# An antibody Fv against a putative pterin-4-alpha-carbinolamine dehydratase

Target sequence: MDFTSKHCVPCEGGIDPYKLTQAQEYLKAVEGWEILEGDTLKLQRKFEFKDFKEAMGFVNKVADLANSEDHHPNINIHSYKKVNITLYTHAIGGLSENDYIMAAKINQLV

Starting Fv: VH: QVQLKESGPGLVAPSQSLSITCTVSGFSLTSAVINWVRQPPGKGLEWLGMIYGNGTTFYNSALKSRLSISKDNSKSQVFLKMNSLHTDDTARYYCARAIQKGKAYWGQGTTLTVSS VL: DIQMTQSPASLSASVGETVTITCRASGNIFLNLAWYQQKQGKSPQLLVYYADDLADGVPSRFSGSGSGTQYSLKINSLQPEDFGSYYCQHSTLSSSTFGGGTKLEIK

Structure prediction before any mutation:
């Protein structure tokens, strides 16, 4: 499935998040991402850039994408050139298709 | 106790419009996803559309031009409207809350007959 | 849109037998599949969700399996009350599709 051709839809709750086995099947469609297990399943990918300017450039592209899809990741910039992107759907307390759509589209920004 | 109940006109002439009401109890429509499904006599289930708690709707692409789903949160009611009825629209119409936490809730359905 | 092909359309079996009903999707559905039982004149009742999770109160003789594009519902040791119709359902955040159904008749 090509998630980059899809768009996030509003998710206000009323449905369940993906269970772990399902979330793992979806991972096959998004290279470089991993599942963080805990109270809430999340997707994370770590990126490293040449310098702070390039890291910030990437972050600004992610911000534009997140605003256009109305689905926003947690973004952590640290060690001046490293960026962690973490995705999940708050309203359902876990992972939805929206998180995988964002992960796939973020992959296109690098 | 979660319940859904459909009510509609029963018999409608071709080319007219259908309006069916789903009345719910035991939960808030603002936090639920409601689906509409129909079943022609002796045939299978056909998904018609859905409405999210915030009012966002999605429809079966084959029927989209004739369908409208809306709701009134304060009355705990969801509405299905279908225009330009054909005899092929004869079916039992259900409203159902989306599967959540391993549970599914369906109304008993209401029969619509489209006949001259 | 994802299309769901359910087979067989009808099936006869004896009490005590094991039967399998299948659904094939036109593309990967990532375990987004539920199974329902519908008795004549009644609303559908959920049997399985997430492809292989049994709904509350459903006897353990029912089981779901599958991945990718192919999914199955297995009924071990058929009982008289298992007579009826069965449907698979695939859902996304914005769409849903039912299989064509399987009518199970007990000999």
């Amino acid at each position: 499935m090509d998630f980059t051709s899809k768009h996030c839809v509003p998710c206000e709750g009323g449905i369940d998040p993906y269970k772990l086995t399902q979330a793992q099947e979806y991972l096959k469609a998004v290279e470089g991402w991993e599942i963080l297990e805990g109270d809430t399943l999340k997707l994370q990918r770590k990126f490293e850039f040449k310098d702070f300017k390039e890291a910030m450039g990437f972050v600004n592209k992610v911000a534009d994408l997140a605003n256009s899809e109305d689905h926003h990741p947690n973004i952590n910039i640290h060690s001046y050139k490293k960026v962690n992107i973490t995705l999940y759907t708050h309203a359902i307390g876990g992972l939805s298709e929206n998180d995988y759509i964002m992960a796939a589209k973020i992959n296109q920004l690098v | 106790q979660v319940q859904l109940k459909e009510s509609g006109p029963g018999l409608v002439a071709p080319s007219q419009s259908l309006s069916i009401t789903c009345t719910v109890s035991g939960f808030s429509l603002t936090s639920a996803v409601i689906n509409w499904v129909r079943q022609p006599p002796g045939k299978g289930l056909e998904w018609l559309g859905m409405i999210y708690g915030n009012g966002t709707t999605f429809y079966n692409s084959a029927l989209k031009s004739r369908l409208s789903i809306s709701k009134d949160n304060s009355k705990s009611q969801v509405f299905l409207k279908m225009n330009s009825l054909h005899t092929d629209d004869t079916a039992r119409y259900y409203c159902a809350r989306a599967i959540q936490k391993g549970k599914a809730y369906w109304g008993q359905g209401t029969t619509l007959t489209v006949s001259s | 849109d994802i299309q769901m092909t359910q087979s067989p359309a009808s099936l006869s079996a004896s009490v005590g037998e094991t039967v399998t009903i299948t659904c094939r999707a036109s593309g990967n559905i990532f375990l987004n599949l539920a199974w329902y039982q519908q008795k004549q004149g009644k609303s559908p009742q959920l049997l399985v969700y997430y492809a292989d999770d049994l709904a509350d109160g459903v006897p353990s003789r029912f089981s779901g399996s599958g991945s990718g594009t192919q999914y199955s519902l297995k009924i071990n040791s058929l009982q008289p009350e298992d007579f009826g119709s069965y449907y698979c359902q695939h859902s996304t955040l914005s769409s849903s599709t039912f299989g064509g159904g399987t009518k199970l008749e007990i000999k």

The site on the dehydratase combines a loop running through V9–D16, nearby loop residues such as M1, K6 and K19, and helical residues including F3, Q22, E25, Y26 and E97. Initially, the heavy chain lies along the loop, while the light chain covers the helical face and reaches K19 and V9. Residues are numbered sequentially along each chain, without a standard antibody scheme.

Nothing here was measured experimentally: all structures and binding effects are computational predictions. Each step changes the best design so far, called the reference, and is compared with it.

## CDR-L1 and the helical face

Step 1 combines heavy-chain N54R/Q100P with light-chain N32Y. Set against the reference, this variant is a much weaker predicted binder. Originally, heavy-chain N54 rests on target E12, heavy-chain Q100 on target G14 and I15, and light-chain N32 hydrogen-bonds to target Q22 and Y26. The variant cannot be placed reliably. Proline may strain CDR-H3, or tyrosine may crowd the helix, but the causes cannot be separated.

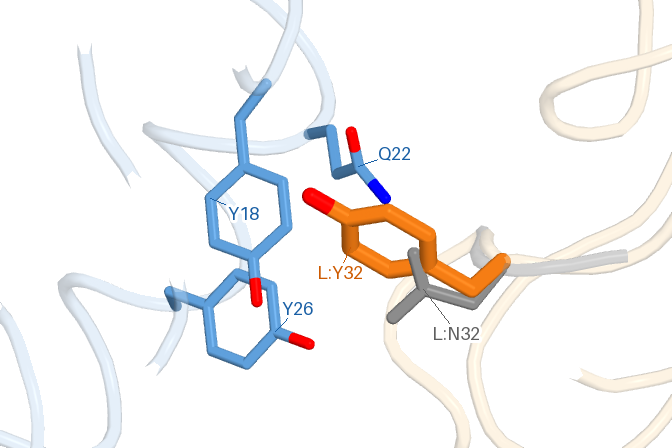
Light-chain N32Y, laid onto the earlier design's pose, near target Y18, Q22 and Y26, with the old side chain gray, the new one orange and target residues blue. Here and below, any dashes link polar atoms that lie close in one sampled model; a bond that most other predictions lack is treated as absent in the text.

Step 2 combines heavy-chain S31T with light-chain F30I/S94G, and the predicted outcome is a loss. Light-chain F30 spreads across target M1, F3, E25 and Y26. Isoleucine keeps the backbone hydrogen bond to target Q22 but no longer covers M1 or F3. The other two positions scarcely meet the target, so the missing ring is a plausible, though unisolated, cause.

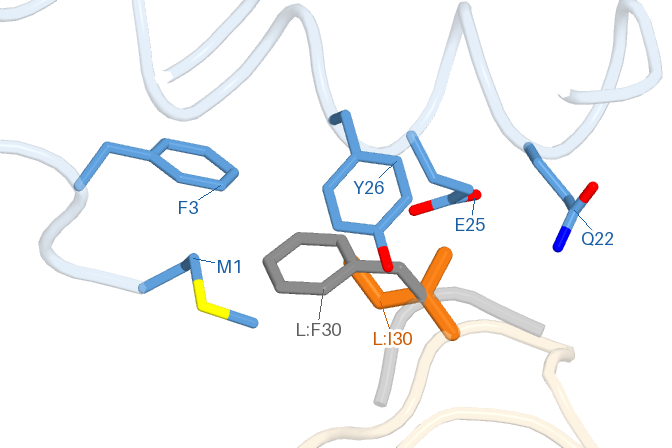
Light-chain F30I with target M1, F3, Q22, E25 and Y26.

In step 3, light-chain F30L/L93I, predicted affinity falls sharply. The changes remove the ring from the helical face and alter the branching of the side chain lying on target V9. No dependable model of the complex emerges, so the new contacts are unknown. The starting design remains the reference.

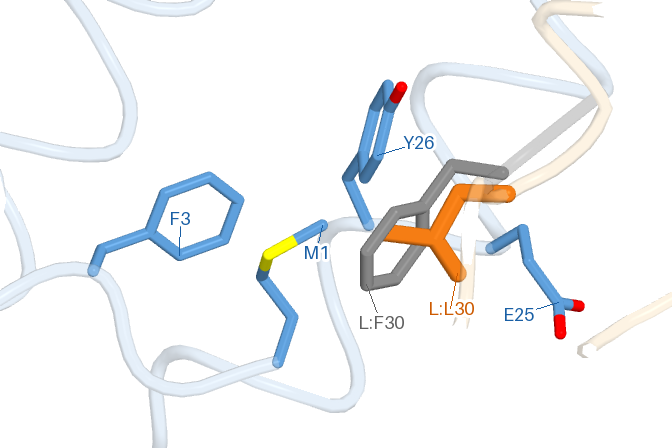
Light-chain F30L with target M1, F3, E25 and Y26.

## The heavy chain and the target loop

Step 4, heavy-chain Q100R with light-chain T92D, is predicted to make the Fv a more potent binder. The arginine lies against target G14, where glutamine covered both G14 and I15. The aspartate sits near target E97, a like charge, so these contacts hardly explain the gain. Elsewhere, heavy-chain Y52 settles onto target V9, and light-chain Y50 shifts from target P17, K19 and Q22 to D16. This variant becomes the reference.

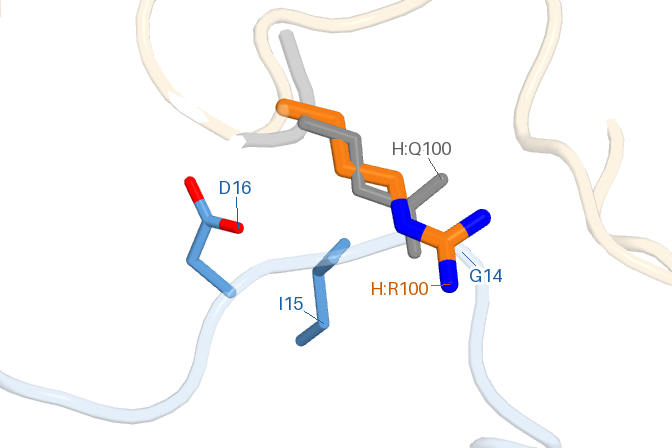
Heavy-chain Q100R with target G14, I15 and D16.

Step 5 introduces heavy-chain N54K/T56V and light-chain D52S, after which the Fv is expected to show a gain in affinity. Heavy-chain K54 trades asparagine's hydrogen bond to the target P10 backbone for a salt bridge with target E12. Heavy-chain V56 gives P10 a nonpolar partner where threonine only grazed it. Light-chain S52 gives up a salt bridge with target K19, but hydrogen bonds appear from the backbones of heavy-chain S31 and light-chain L93 to target G14 and E97, respectively. All three changes are carried forward.

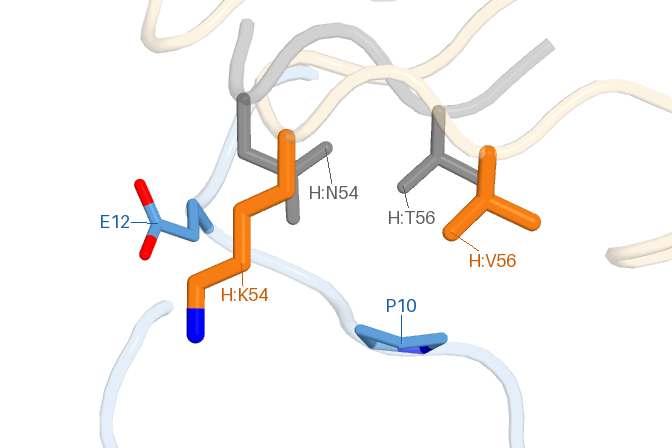
Heavy-chain N54K/T56V with target P10 and E12.

Step 6 pairs heavy-chain R100K with light-chain L31S and yields a weaker predicted binder. Lysine keeps the charge but covers only target G14, whereas arginine in this reference also reaches I15. Serine largely gives up leucine's packing on target Q22 and E25, and light-chain F30 loses its backbone hydrogen bond to Q22. Either smaller side chain could be responsible.

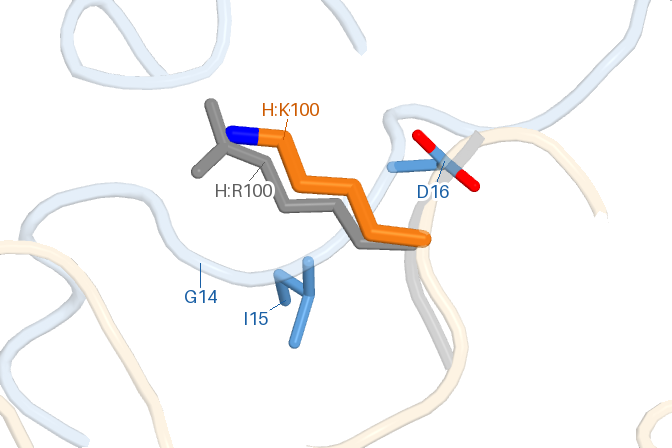
Heavy-chain R100K with target G14, I15 and D16.

For step 7, heavy-chain V33Q with light-chain N28P, the computed outcome is a wash. Glutamine, like valine, only skims target G14 and I15, and proline just brushes target M1. Both positions appear peripheral, and the reference is unchanged.

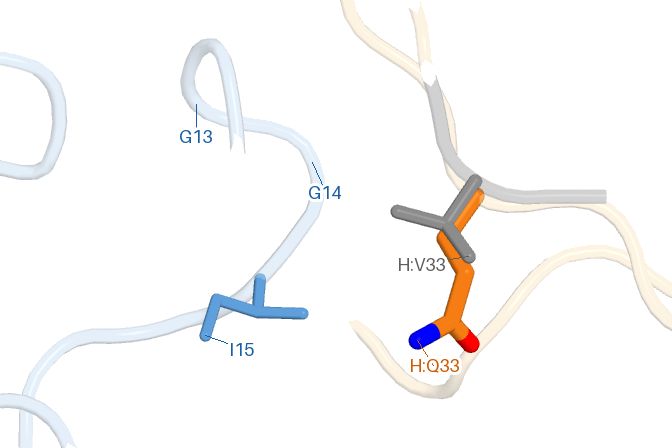
Heavy-chain V33Q with target G13, G14 and I15.

In step 8, heavy-chain K54N with light-chain D92T, predicted affinity decreases steeply. Both changes restore starting residues. Asparagine still lies on target E12 but cannot form a salt bridge. Threonine removes a salt bridge that light-chain D92 makes with target K6 in the current reference, and the backbone hydrogen bonds gained in step 5 also disappear. Together, these charge pairs seem to outweigh any repulsion from target E97.

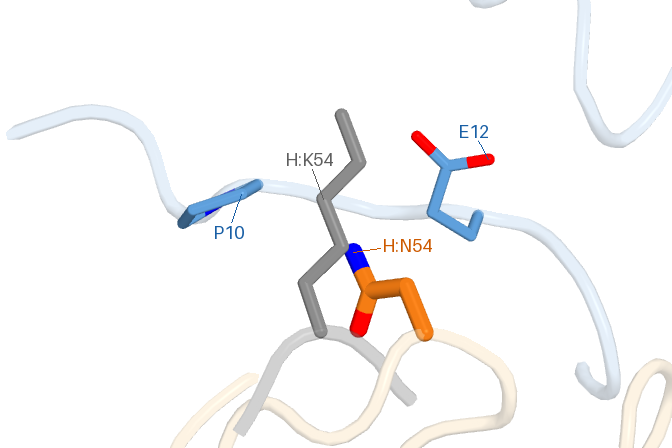
Heavy-chain K54N with target P10 and E12.

Step 9, heavy-chain K54Y alone, is predicted to make the Fv less potent. Tyrosine still packs against target E12, but the salt bridge is gone. This single change suggests that the positive charge contributes something that surface coverage cannot replace.

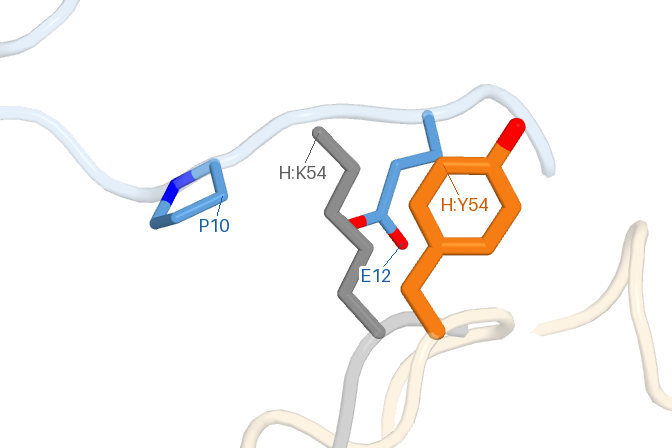
Heavy-chain K54Y with target P10 and E12.

## The light-chain loops

After step 10, light-chain N32I, the Fv is expected to show a large loss in affinity. Isoleucine packs against target Y18 and Y26 but cannot reproduce asparagine's hydrogen bonds to Q22 and Y26. Light-chain F30 also leaves target F3, and heavy-chain Y52 leaves target V9. The small amide probably helps position the whole Fv.

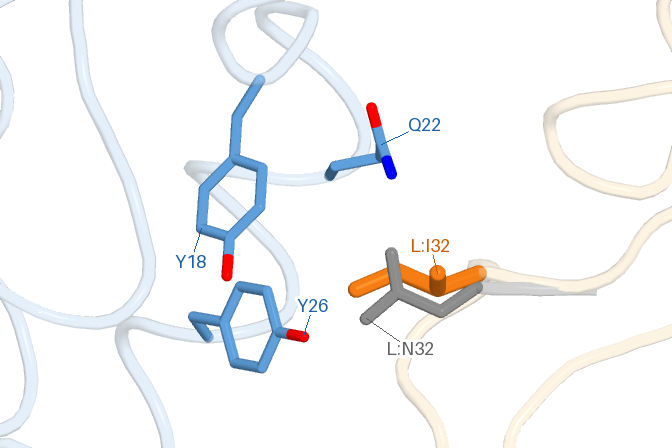
Light-chain N32I with target Y18, Q22 and Y26.

Step 11, light-chain F30M, gives a far weaker predicted binder. Methionine reaches target M1, F3 and Y26 and adds a backbone hydrogen bond to Y26, but loses the ring's packing on E25 and A29. The salt bridge from light-chain D92 to target K6 also breaks. Together with steps 2 and 3, this suggests that the patch needs a flat, rigid ring as well as hydrophobicity.

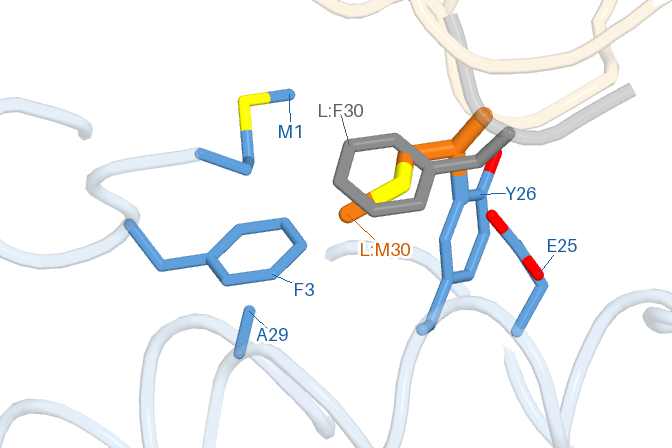
Light-chain F30M with target M1, F3, E25, Y26 and A29.

The predicted outcome of step 12, light-chain D92E, is a loss. Glutamate keeps both the salt bridge with target K6 and the proximity to target E97, so the contacts do not account for the difference. The longer, more flexible side chain may cost more to hold in place.

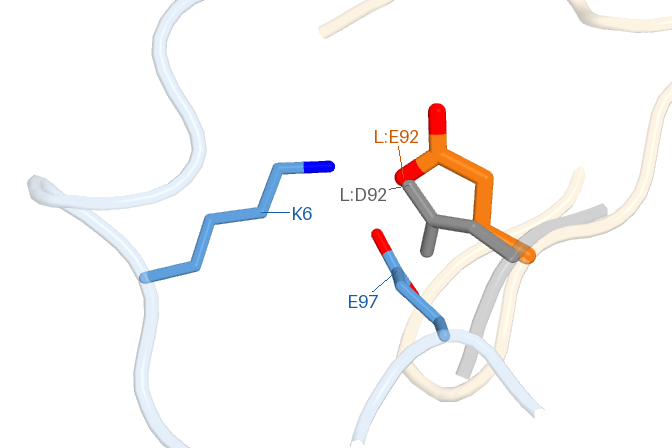
Light-chain D92E with target K6 and E97.

In step 13, light-chain L31D/Y50H/L93R, computed affinity drops greatly. The arginine forms a salt bridge with target E97 and a hydrogen bond to the target H7 backbone, but loses leucine's packing on C11. The aspartate abandons packing on target Q22 and E25, and the histidine lacks tyrosine's hydrogen bond to target D16. Light-chain D92 also parts from target K6. No single change can be blamed, but a new salt bridge clearly does not guarantee a better prediction.

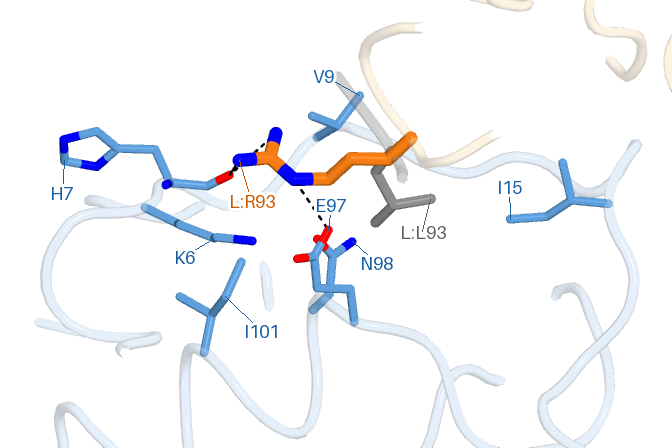
Light-chain L93R with target K6, H7, V9, I15, E97, N98 and I101.

Step 14, heavy-chain K54R with light-chain Y50F, is predicted to leave the Fv about equally potent. Arginine preserves the salt bridge with target E12 and adds a backbone hydrogen bond. Phenylalanine loses the hydrogen bond to target D16 while packing on D16, K19 and Q22. Unless the effects cancel, either basic residue serves and the tyrosine hydroxyl is dispensable. The reference stands.

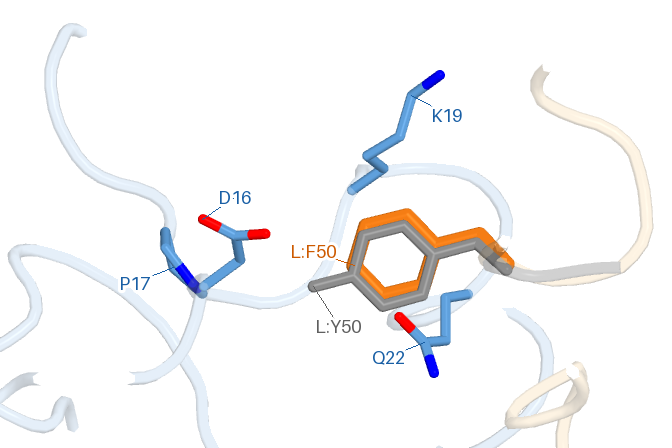
Light-chain Y50F with target D16, P17, K19 and Q22.

After step 15, light-chain Y50T, the Fv is expected to show a gain in affinity. Threonine gives up both the packing and the hydrogen bond at target D16 and rests on Q22 instead, while light-chain F30 extends onto target M1. Tyrosine's contacts vary from model to model, so a compact side chain may simply fit here more easily than a ring. This variant becomes the reference.

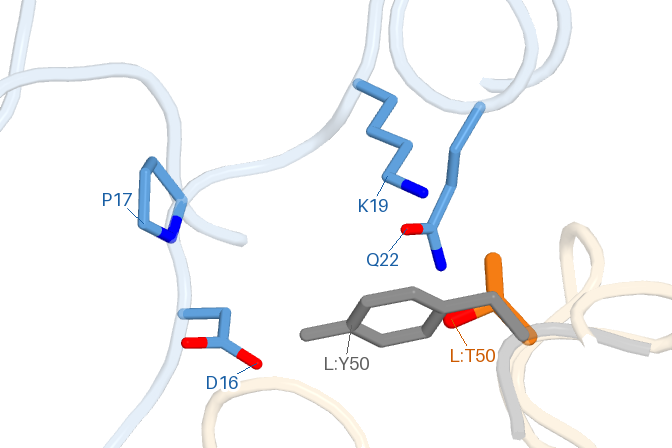
Light-chain Y50T with target D16, P17, K19 and Q22.

## The nonpolar patches around V9 and Y26

Step 16, heavy-chain Y52D, produces a weaker predicted binder. Tyrosine covers target V9, whereas aspartate only grazes P10 and E12. A short acid probably suits neither the nonpolar valine nor the nearby glutamate. Light-chain links to target A29, K6 and E97 are lost as well.

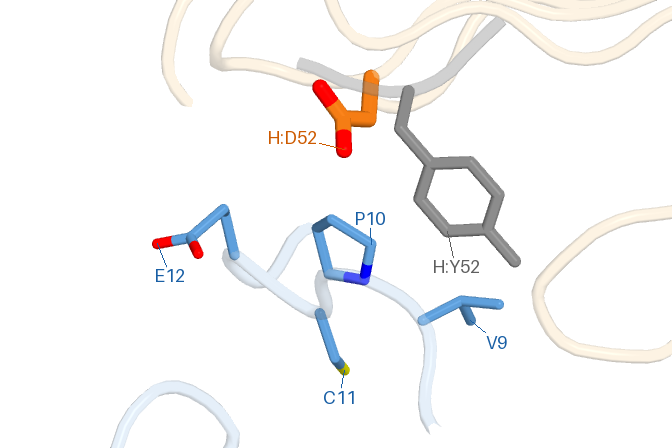
Heavy-chain Y52D with target V9, P10, C11 and E12.

For step 17, heavy-chain V33I with light-chain F30Y, the computed outcome is essentially a tie. Isoleucine remains at the fringe of target G14 and I15. Tyrosine loses target M1 but keeps the packing on F3, E25, Y26 and A29 and the backbone hydrogen bond to Q22, consistent with a preference for an aromatic ring. Neither change is kept.

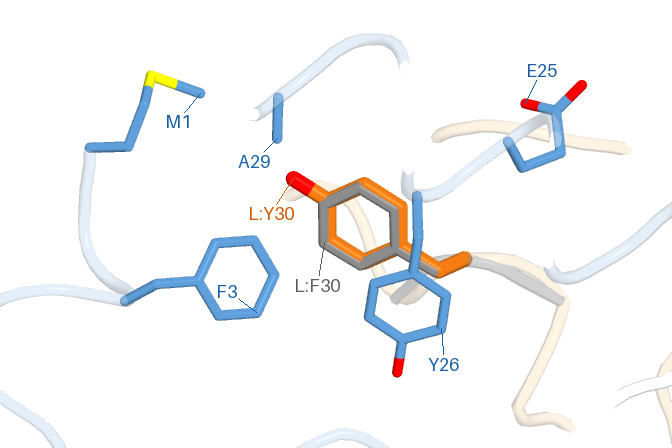
Light-chain F30Y with target M1, F3, E25, Y26 and A29.

## The resulting interface

The best design is that of step 15, carrying heavy-chain N54K/T56V/Q100R and light-chain Y50T/D52S/T92D. Its interface is modelled with confidence, and it is predicted to bind far better than the starting Fv.

Final Fv: VH: QVQLKESGPGLVAPSQSLSITCTVSGFSLTSAVINWVRQPPGKGLEWLGMIYGKGVTFYNSALKSRLSISKDNSKSQVFLKMNSLHTDDTARYYCARAIRKGKAYWGQGTTLTVSS VL: DIQMTQSPASLSASVGETVTITCRASGNIFLNLAWYQQKQGKSPQLLVYTASDLADGVPSRFSGSGSGTQYSLKINSLQPEDFGSYYCQHSDLSSSTFGGGTKLEIK

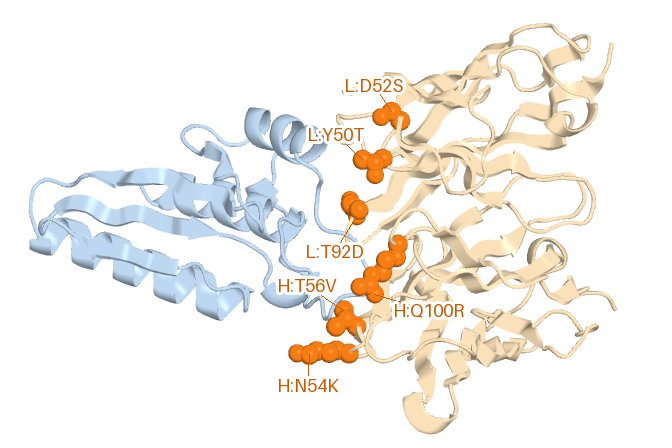
The whole final complex, with the target pale blue, the Fv pale orange and side chains that differ from the start shown as orange spheres.

On the helical face, the predictions favor an aromatic ring at light-chain 30, hydrogen-bonding asparagine at light-chain 32 and compact threonine at light-chain 50. Along the target loop, they favor tyrosine at heavy-chain 52 over V9 and a positive charge at heavy-chain 54 opposite E12. Facing target K6, light-chain 92 does better with aspartate than with glutamate.

Heavy-chain V56 and R100 and light-chain L31 and L93 supply further packing, although they were only changed in combinations. Heavy-chain F58 on target V9 and light-chain D53 opposite target K19 remain untested.

The predictions argue against non-aromatic side chains at light-chain 30, losing the hydrogen bonds at light-chain 32, an acid at heavy-chain 52, and removing the charges that pair with target E12 and K6.